The target is adenine phosphoribosyltransferase, a purine salvage enzyme, from a fungus of the leotiomyceta group.

Target sequence: MSQHTASTSPDASSTTQVAGHPSSATSRAAELASLKVKLRGALRQFPDFPSPGILFEDILPIFSDHSTHEALVRCLELHILETLADEKPDVIVGLEARGFLMGPSLALKLGAGFVPVRKRGKLPGPCETQGYEKEYGQDFFQMQSDAIKPGQKVIVIDDIIATGGSAYAAGELIKKMGGNVLGFVFLLELEFLHGRDKLSAPVHTLLTGQETKA

The site is built largely from loops. One side runs from Phe49 and Pro50 into a strand carrying Phe56 and Glu57. Ile160, Leu190, Phe192 and Leu193 offer further nonpolar surface, and another loop presents Glu135 and Tyr136. The binder is a 93-residue minibinder with three helices.

Starting sequence: MSSSERAERLLRRILLLERDLALALYIFMEGGASKKETRDIKRLIRELKRIRKELRRLMRGPEPPDRGDVEYLRRRVDRAERELQEVMKAPNN

Here is the predicted structure of the unmutated complex.
Amino acid sequence: MSQHTASTSPDASSTTQVAGHPSSATSRAAELASLKVKLRGALRQFPDFPSPGILFEDILPIFSDHSTHEALVRCLELHILETLADEKPDVIVGLEARGFLMGPSLALKLGAGFVPVRKRGKLPGPCETQGYEKEYGQDFFQMQSDAIKPGQKVIVIDDIIATGGSAYAAGELIKKMGGNVLGFVFLLELEFLHGRDKLSAPVHTLLTGQETKA
Amino acid sequence: MSSSERAERLLRRILLLERDLALALYIFMEGGASKKETRDIKRLIRELKRIRKELRRLMRGPEPPDRGDVEYLRRRVDRAERELQEVMKAPNN
């Protein structure tokens, strides 16, 4: 009997697809739940930051470790597949600055382009501008005028949704350019601020309801 | 729902608010929030910590906590949350 050699195995993109294959809805749900546990475990806490008596939850260790960073990108991919069904984004739009940590790797994973939204004065060339007021001043976001084409499907991503103002401004910029916002995706949400209520497309938060140590 | 279950739900709510407020405080300070706004947020965070400690005290015994005591703490959390929403309200667009 001749031995089957590894030459058959190197041809098998299907061999890699067999391991951890996300085709089953039950299998994907189980994988997603497991990834969320891993991500929650990577968060760390700092006492007395930004001020004495405050316990701050830090998300940056997710990015500095390859394993948890890979888990984040996979978690985002699965979450989007579960929530958007057959609609794939053409572009991932990331908000300055921490949306830039999540957006590009997700865009590559999904076969999408990546486009940044930045504060006014930070992008070259003609820009679309969208203002919004804060209690302590105004802020303006911009996107290059040719970054989104009419009819393109877009997902907006950032690390945290608070009041929703920045995400709202990003959505309005995309609409001005004829884009279709499929949804808004965040790692964390400050639920007591109800920022999601002003957004006109589905809002998805990856690590909802995370409990801190009692 | 039992008073023990109500207390556990309230504790989880308080813990989430404390986490969220620490993140919100950081974001607002980076965005140029006034000393008054910062002070108001910190005061309300301290109130939540006091409520959490009192709630944990009520939960430590072998008996379920008194339902009235838990409801009183819940109302205090509701008030604190409303005040924080007013302090941190974003401008309309």

Each candidate is made from the best design so far and compared with it. All structures and effects on binding are computed rather than measured, so they may be mistaken.

The first candidate puts G32Y on the binder; predicted affinity falls relative to the starting design. Binder Gly32 sits in the loop after helix 1, just grazing target Tyr136. With tyrosine there, the binder cannot be placed reliably, so there are no new contacts to read. The loop may need glycine's flexibility or lack room for a ring. Gly32 stays.

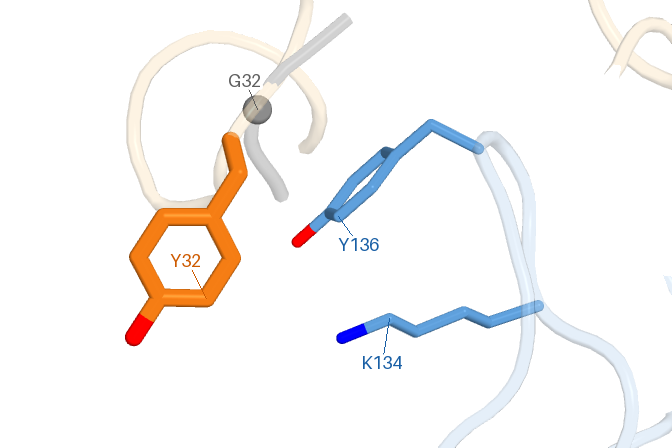
G32Y near target Lys134 and Tyr136, with the old side chain in gray, the new one in orange and target residues in blue. Here and below, any dashes link polar atoms that lie close in one sampled model; a bond that most other predictions lack is treated as absent in the text.

The binder bearing M29D is predicted to stick to the target less well than the starting design. Met29, on binder helix 1, rests against target Pro50, while the aspartate version yields no trustworthy model of the complex. A short, charged side chain is probably a poor partner for the nonpolar proline ring. Methionine is kept.

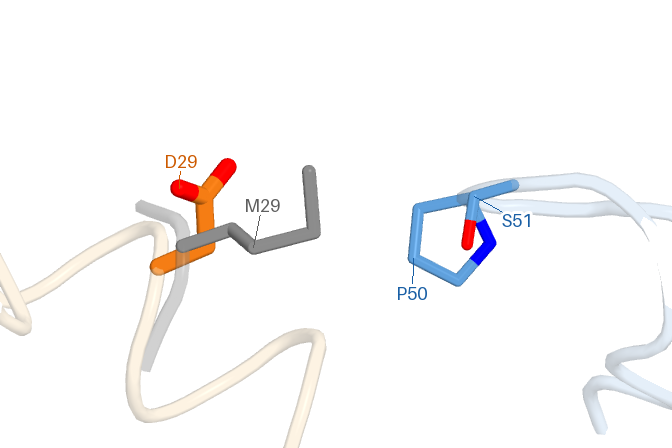
M29D beside target Pro50 and Ser51.

Together, A24L and M88V improve predicted binding. On binder helix 1, Ala24 hardly reaches target Leu190 and Phe192, whereas Leu24 packs against Leu190 and Glu135. On helix 3, Met88 lies against target Phe192 and Leu193, and Val88 keeps only Leu193. Binder Leu84 now meets target Phe192, and binder Lys42 stops packing against target Ser51. The leucine plausibly fills space that alanine leaves empty, but neither replacement is tested alone. Both are carried forward.

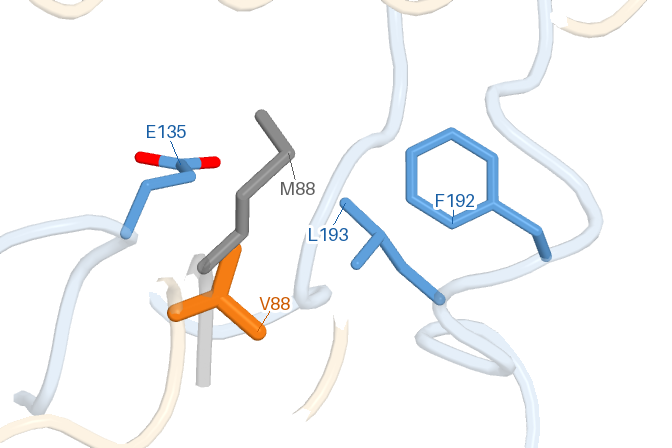
M88V with target Glu135, Phe192 and Leu193.

With R12Q on the binder, computed affinity roughly matches that of the best design so far. Arg12 of binder helix 1 leans on target Gln210, while Gln12 only brushes target Glu211. Elsewhere, binder Asn92 gains packing against target Tyr136 and a hydrogen bond to its backbone. The loss and gain may offset each other, or both may matter little. The replacement is not adopted.

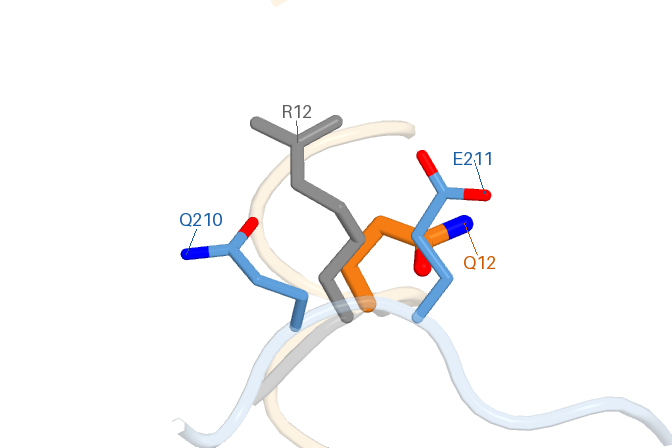
R12Q next to target Gln210 and Glu211.

The binder bearing L23I is expected to hold the target about as well as the best design so far. Leu23, on binder helix 1, sits among target Phe56, Ile160 and Leu190. Isoleucine, which branches closer to the backbone, keeps Ile160 and Leu190 but loses Phe56. This hydrophobic patch seems to accept either shape, and Leu23 remains.

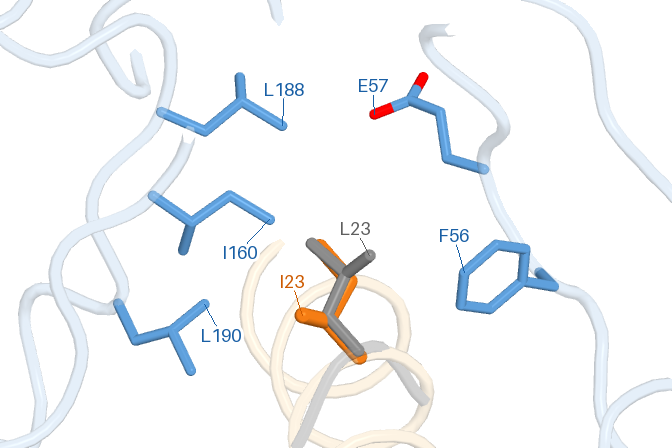
L23I among target Phe56, Ile160 and Leu190.

Combining R12Q with G32W greatly weakens predicted binding. Beforehand, binder Arg12 contacts target Gln210 and binder Gly32 lightly touches target Tyr136; afterward, no dependable arrangement of the complex emerges. Since R12Q alone makes little difference on the same design, tryptophan is the likely cause. As with tyrosine, a bulky ring appears ill suited to this loop position. Neither replacement is kept.

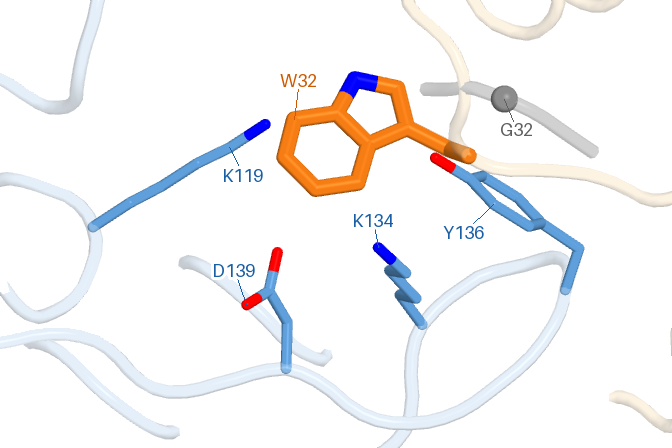
G32W laid onto the earlier design's pose, near target Lys119, Lys134, Tyr136 and Asp139.

The next candidate puts E37K on the binder; predicted affinity rises above that of the best design so far. Glu37, on binder helix 2, makes only glancing contact with target Tyr136, but Lys37 packs against it, as does binder Asn92. Lysine's longer hydrocarbon stem and positive charge may both suit an aromatic ring better than a carboxylate does. E37K joins A24L and M88V.

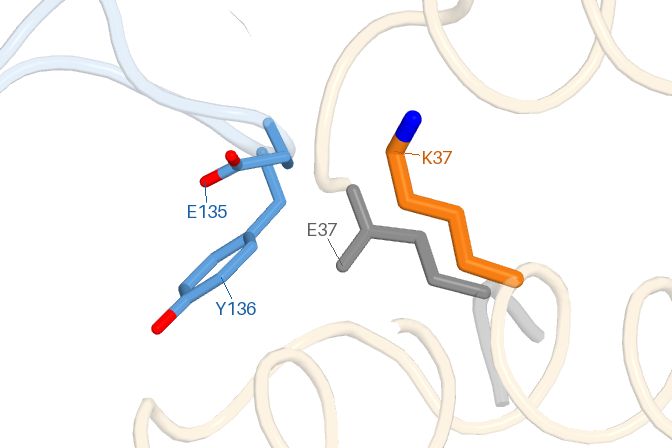
E37K beside target Glu135 and Tyr136.

The binder bearing Y26G is modelled as sticking far more weakly than the best design so far. Tyr26 of binder helix 1 nestles against target Phe49, Pro50 and Phe56, whereas Gly26 merely skims target Ile54. The binder shifts: its Arg19 loses packing and a salt bridge with target Glu57, and its Leu23 trades target Phe56 for Leu55. Binder Ala22 also settles against Leu55, with a hydrogen bond between their backbones. These gains apparently cannot replace the aromatic packing, and glycine may loosen the helix too. Tyr26 stays.

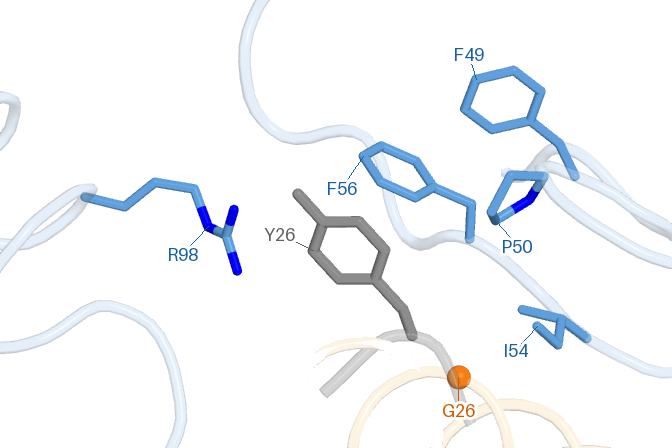
Y26G with target Phe49, Pro50, Ile54 and Phe56.

R19H and G31W together weaken computed binding. Binder Arg19 forms a salt bridge with target Glu57, which the shorter, mostly neutral His19 gives up for a faint contact with target Gln45. At the end of binder helix 1, Trp31 retains glycine's backbone hydrogen bond to target Tyr136 and adds packing against Lys119, Lys134, Tyr136 and Phe141. The lost salt bridge may outweigh that packing, or the tryptophan may itself fit poorly; this candidate cannot tell them apart. Both are dropped.

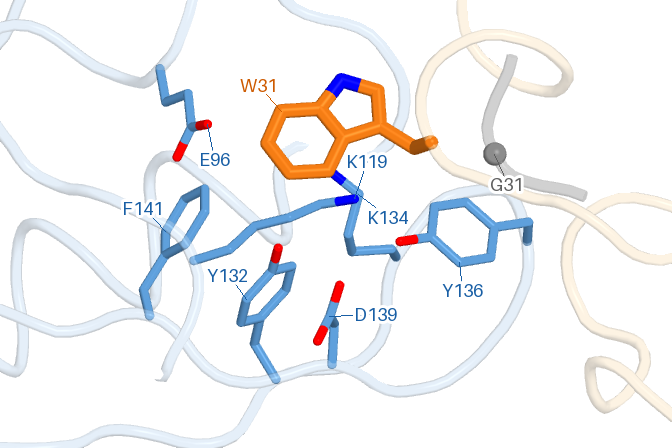
G31W among target Lys119, Lys134, Tyr136 and Phe141.

With R56Q on the binder, predicted affinity is about level with the best design so far. Arg56, on binder helix 2, scarcely reaches the target's terminal Ala214, and Gln56 has no lasting contact with the target. There seems to be little to lose at this edge of the interface. Arg56 is retained.

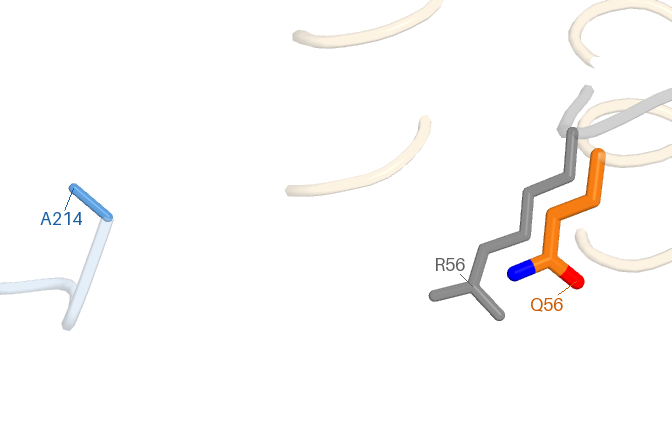
R56Q near target Ala214.

The binder bearing L84V is predicted to stick better than the best design so far. On binder helix 3, both leucine and valine rest against target Phe192. With the smaller residue, binder Glu81 also packs against that ring, while binder Val88 loses target Leu193. Less bulk may let the helix settle more comfortably around Phe192, although this exchange of contacts does not clearly explain the gain. L84V is carried forward.

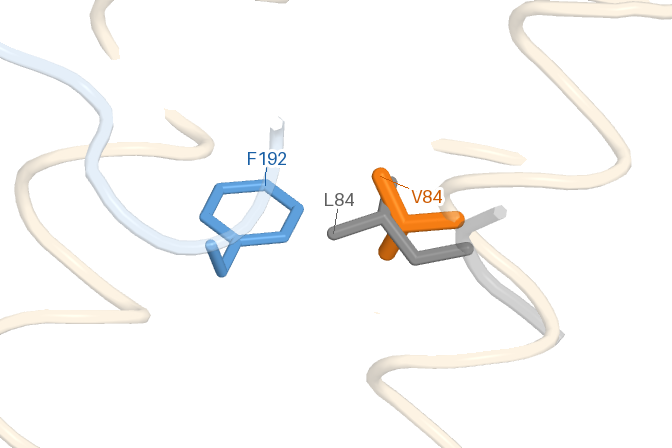
L84V against target Phe192.

L16Y weakens modelled binding. Leu16, on binder helix 1, lies against target Gly209. Tyr16 keeps that contact, hydrogen bonds to the Gly209 backbone and reaches target Gln210 as well. The added contacts do not account for the result; possibly the larger, more polar side chain costs more to accommodate than it returns. Leu16 stays.

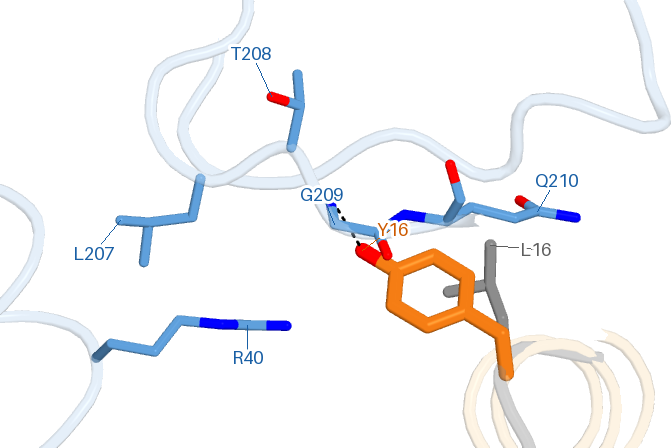
L16Y beside target Thr208, Gly209 and Gln210.

Another candidate puts L16K on the binder; expected affinity drops relative to the best design so far. Lys16 exchanges leucine's contact with target Gly209 for a salt bridge to Glu191 and packing against Gln210. A salt bridge often barely repays the cost of pulling water away from its charges. Taken with tyrosine, this suggests that the position prefers a moderately sized nonpolar side chain, and leucine is again kept.

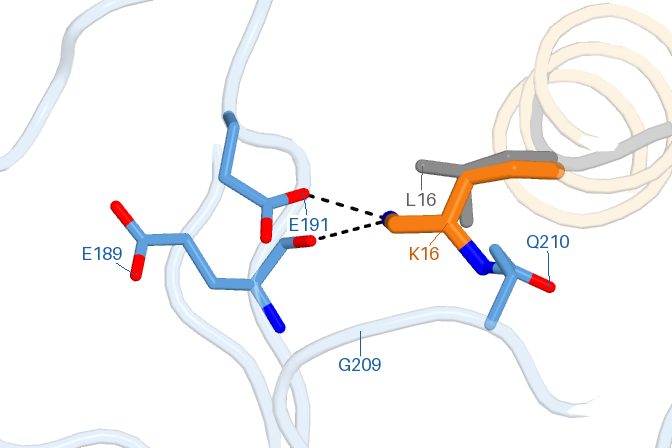
L16K with target Glu191, Gly209 and Gln210.

The binder bearing K49M is predicted to hold on about as well as the best design so far. Lys49, on binder helix 2, donates a hydrogen bond to the backbone of target Gly53. Methionine has no side-chain donor and only grazes that residue, and binder Leu16 also loses touch with target Gly209. The hydrogen bond appears to contribute little, perhaps because water can replace it. K49M is not adopted.

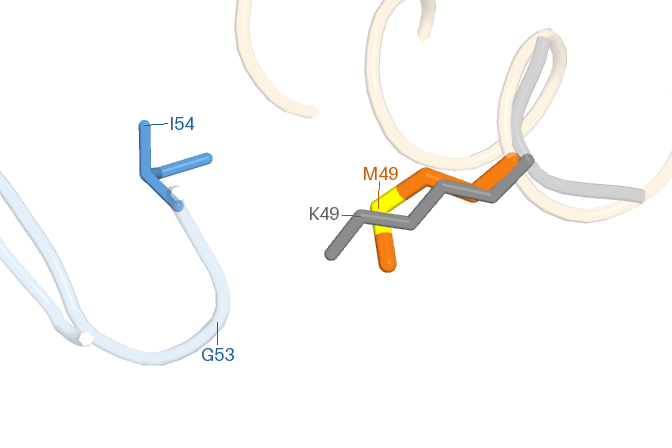
K49M near target Gly53 and Ile54.

F28M with K42Y has essentially no effect on predicted binding. Phe28 of binder helix 1 packs against target Glu135 and Tyr136, which Met28 only brushes. On helix 2, Lys42 hydrogen bonds to target Ser51, whereas Tyr42 lies across Ser51, Pro52 and Ile54 and hydrogen bonds to the Pro52 backbone. A loss at one loop may cancel a gain at the other, or both changes may be neutral. Neither is carried forward.

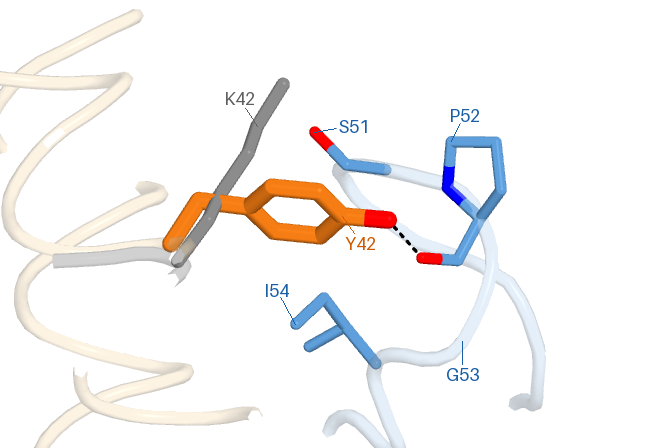
K42Y along target Ser51, Pro52, Gly53 and Ile54.

With V88H on the binder, computed affinity falls below that of the best design so far. In that design, Val88 of binder helix 3 contacts target Glu135; His88 lies against target Leu193 instead. Methionine and valine are both nonpolar, and a polar imidazole may be less at home beside leucine, though the contacts alone do not settle the cause. Val88 remains.

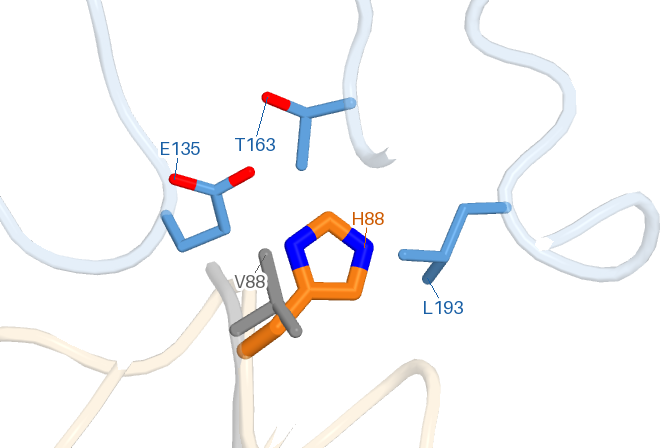
V88H with target Glu135, Thr163 and Leu193.

The binder bearing F28I and V84A is predicted to stick better than the best design so far. Binder Ile28 keeps phenylalanine's contact with target Glu135 but gives up Tyr136. Binder Ala84 still meets target Phe192, as valine does, while binder Gln85 gains packing against Phe192 and binder Val88 regains target Leu193. Alanine favors helices and its small size may let helix 3 sit closer, in line with L84V, but the credit cannot be divided between the replacements. Both are kept.

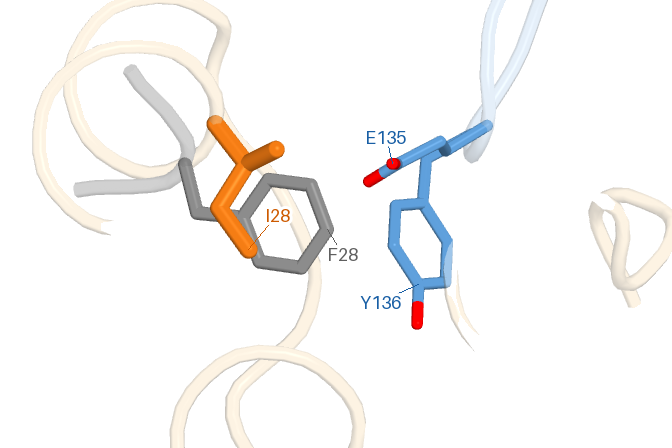
F28I beside target Glu135 and Tyr136.

This last candidate is the best overall. It differs from the start by A24L, F28I, E37K, L84A and M88V, its predicted binding is far better, and its interface is modelled with confidence.

Final sequence: MSSSERAERLLRRILLLERDLALLLYIIMEGGASKKKTRDIKRLIRELKRIRKELRRLMRGPEPPDRGDVEYLRRRVDRAEREAQEVVKAPNN

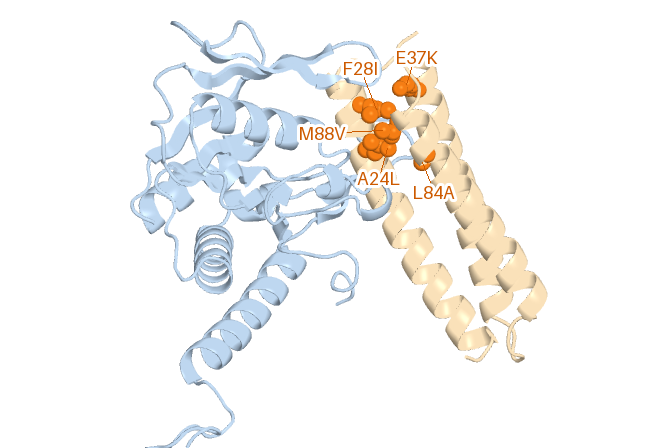
The whole final complex, with the target in pale blue, the binder in pale orange and side chains that differ from the start as orange spheres.

For this target, the predictions favor a largely hydrophobic face on binder helix 1. Tyr26 supplies an aromatic ring against target Phe49, Pro50 and Phe56, supported by nonpolar Leu25 and Met29 at Pro50. Leucine or isoleucine at binder position 23 covers target Ile160 and Leu190, and leucine is preferred at 16. Binder Leu24 and Ile28 belong to the favored design, as does Arg19 with its salt bridge to target Glu57, although each of these positions is tested only alongside another.

Around target Phe192 and Leu193, the predictions favor compact nonpolar side chains on binder helix 3, with valine or alanine at 84 and valine at 88. Near target Tyr136, they favor lysine at binder position 37 and glycine at 32. Binder positions 12, 49 and 56 appear more forgiving.

The changes to avoid in the binder, on these predictions, are bulky aromatics at 32, removal of the side chain at 26, aspartate at 29, histidine at 88, tyrosine or lysine at 16, and R19H paired with G31W. An added hydrogen bond or salt bridge does not by itself improve predicted binding here; matching the size and polarity of each side chain to its patch of the target seems to matter more.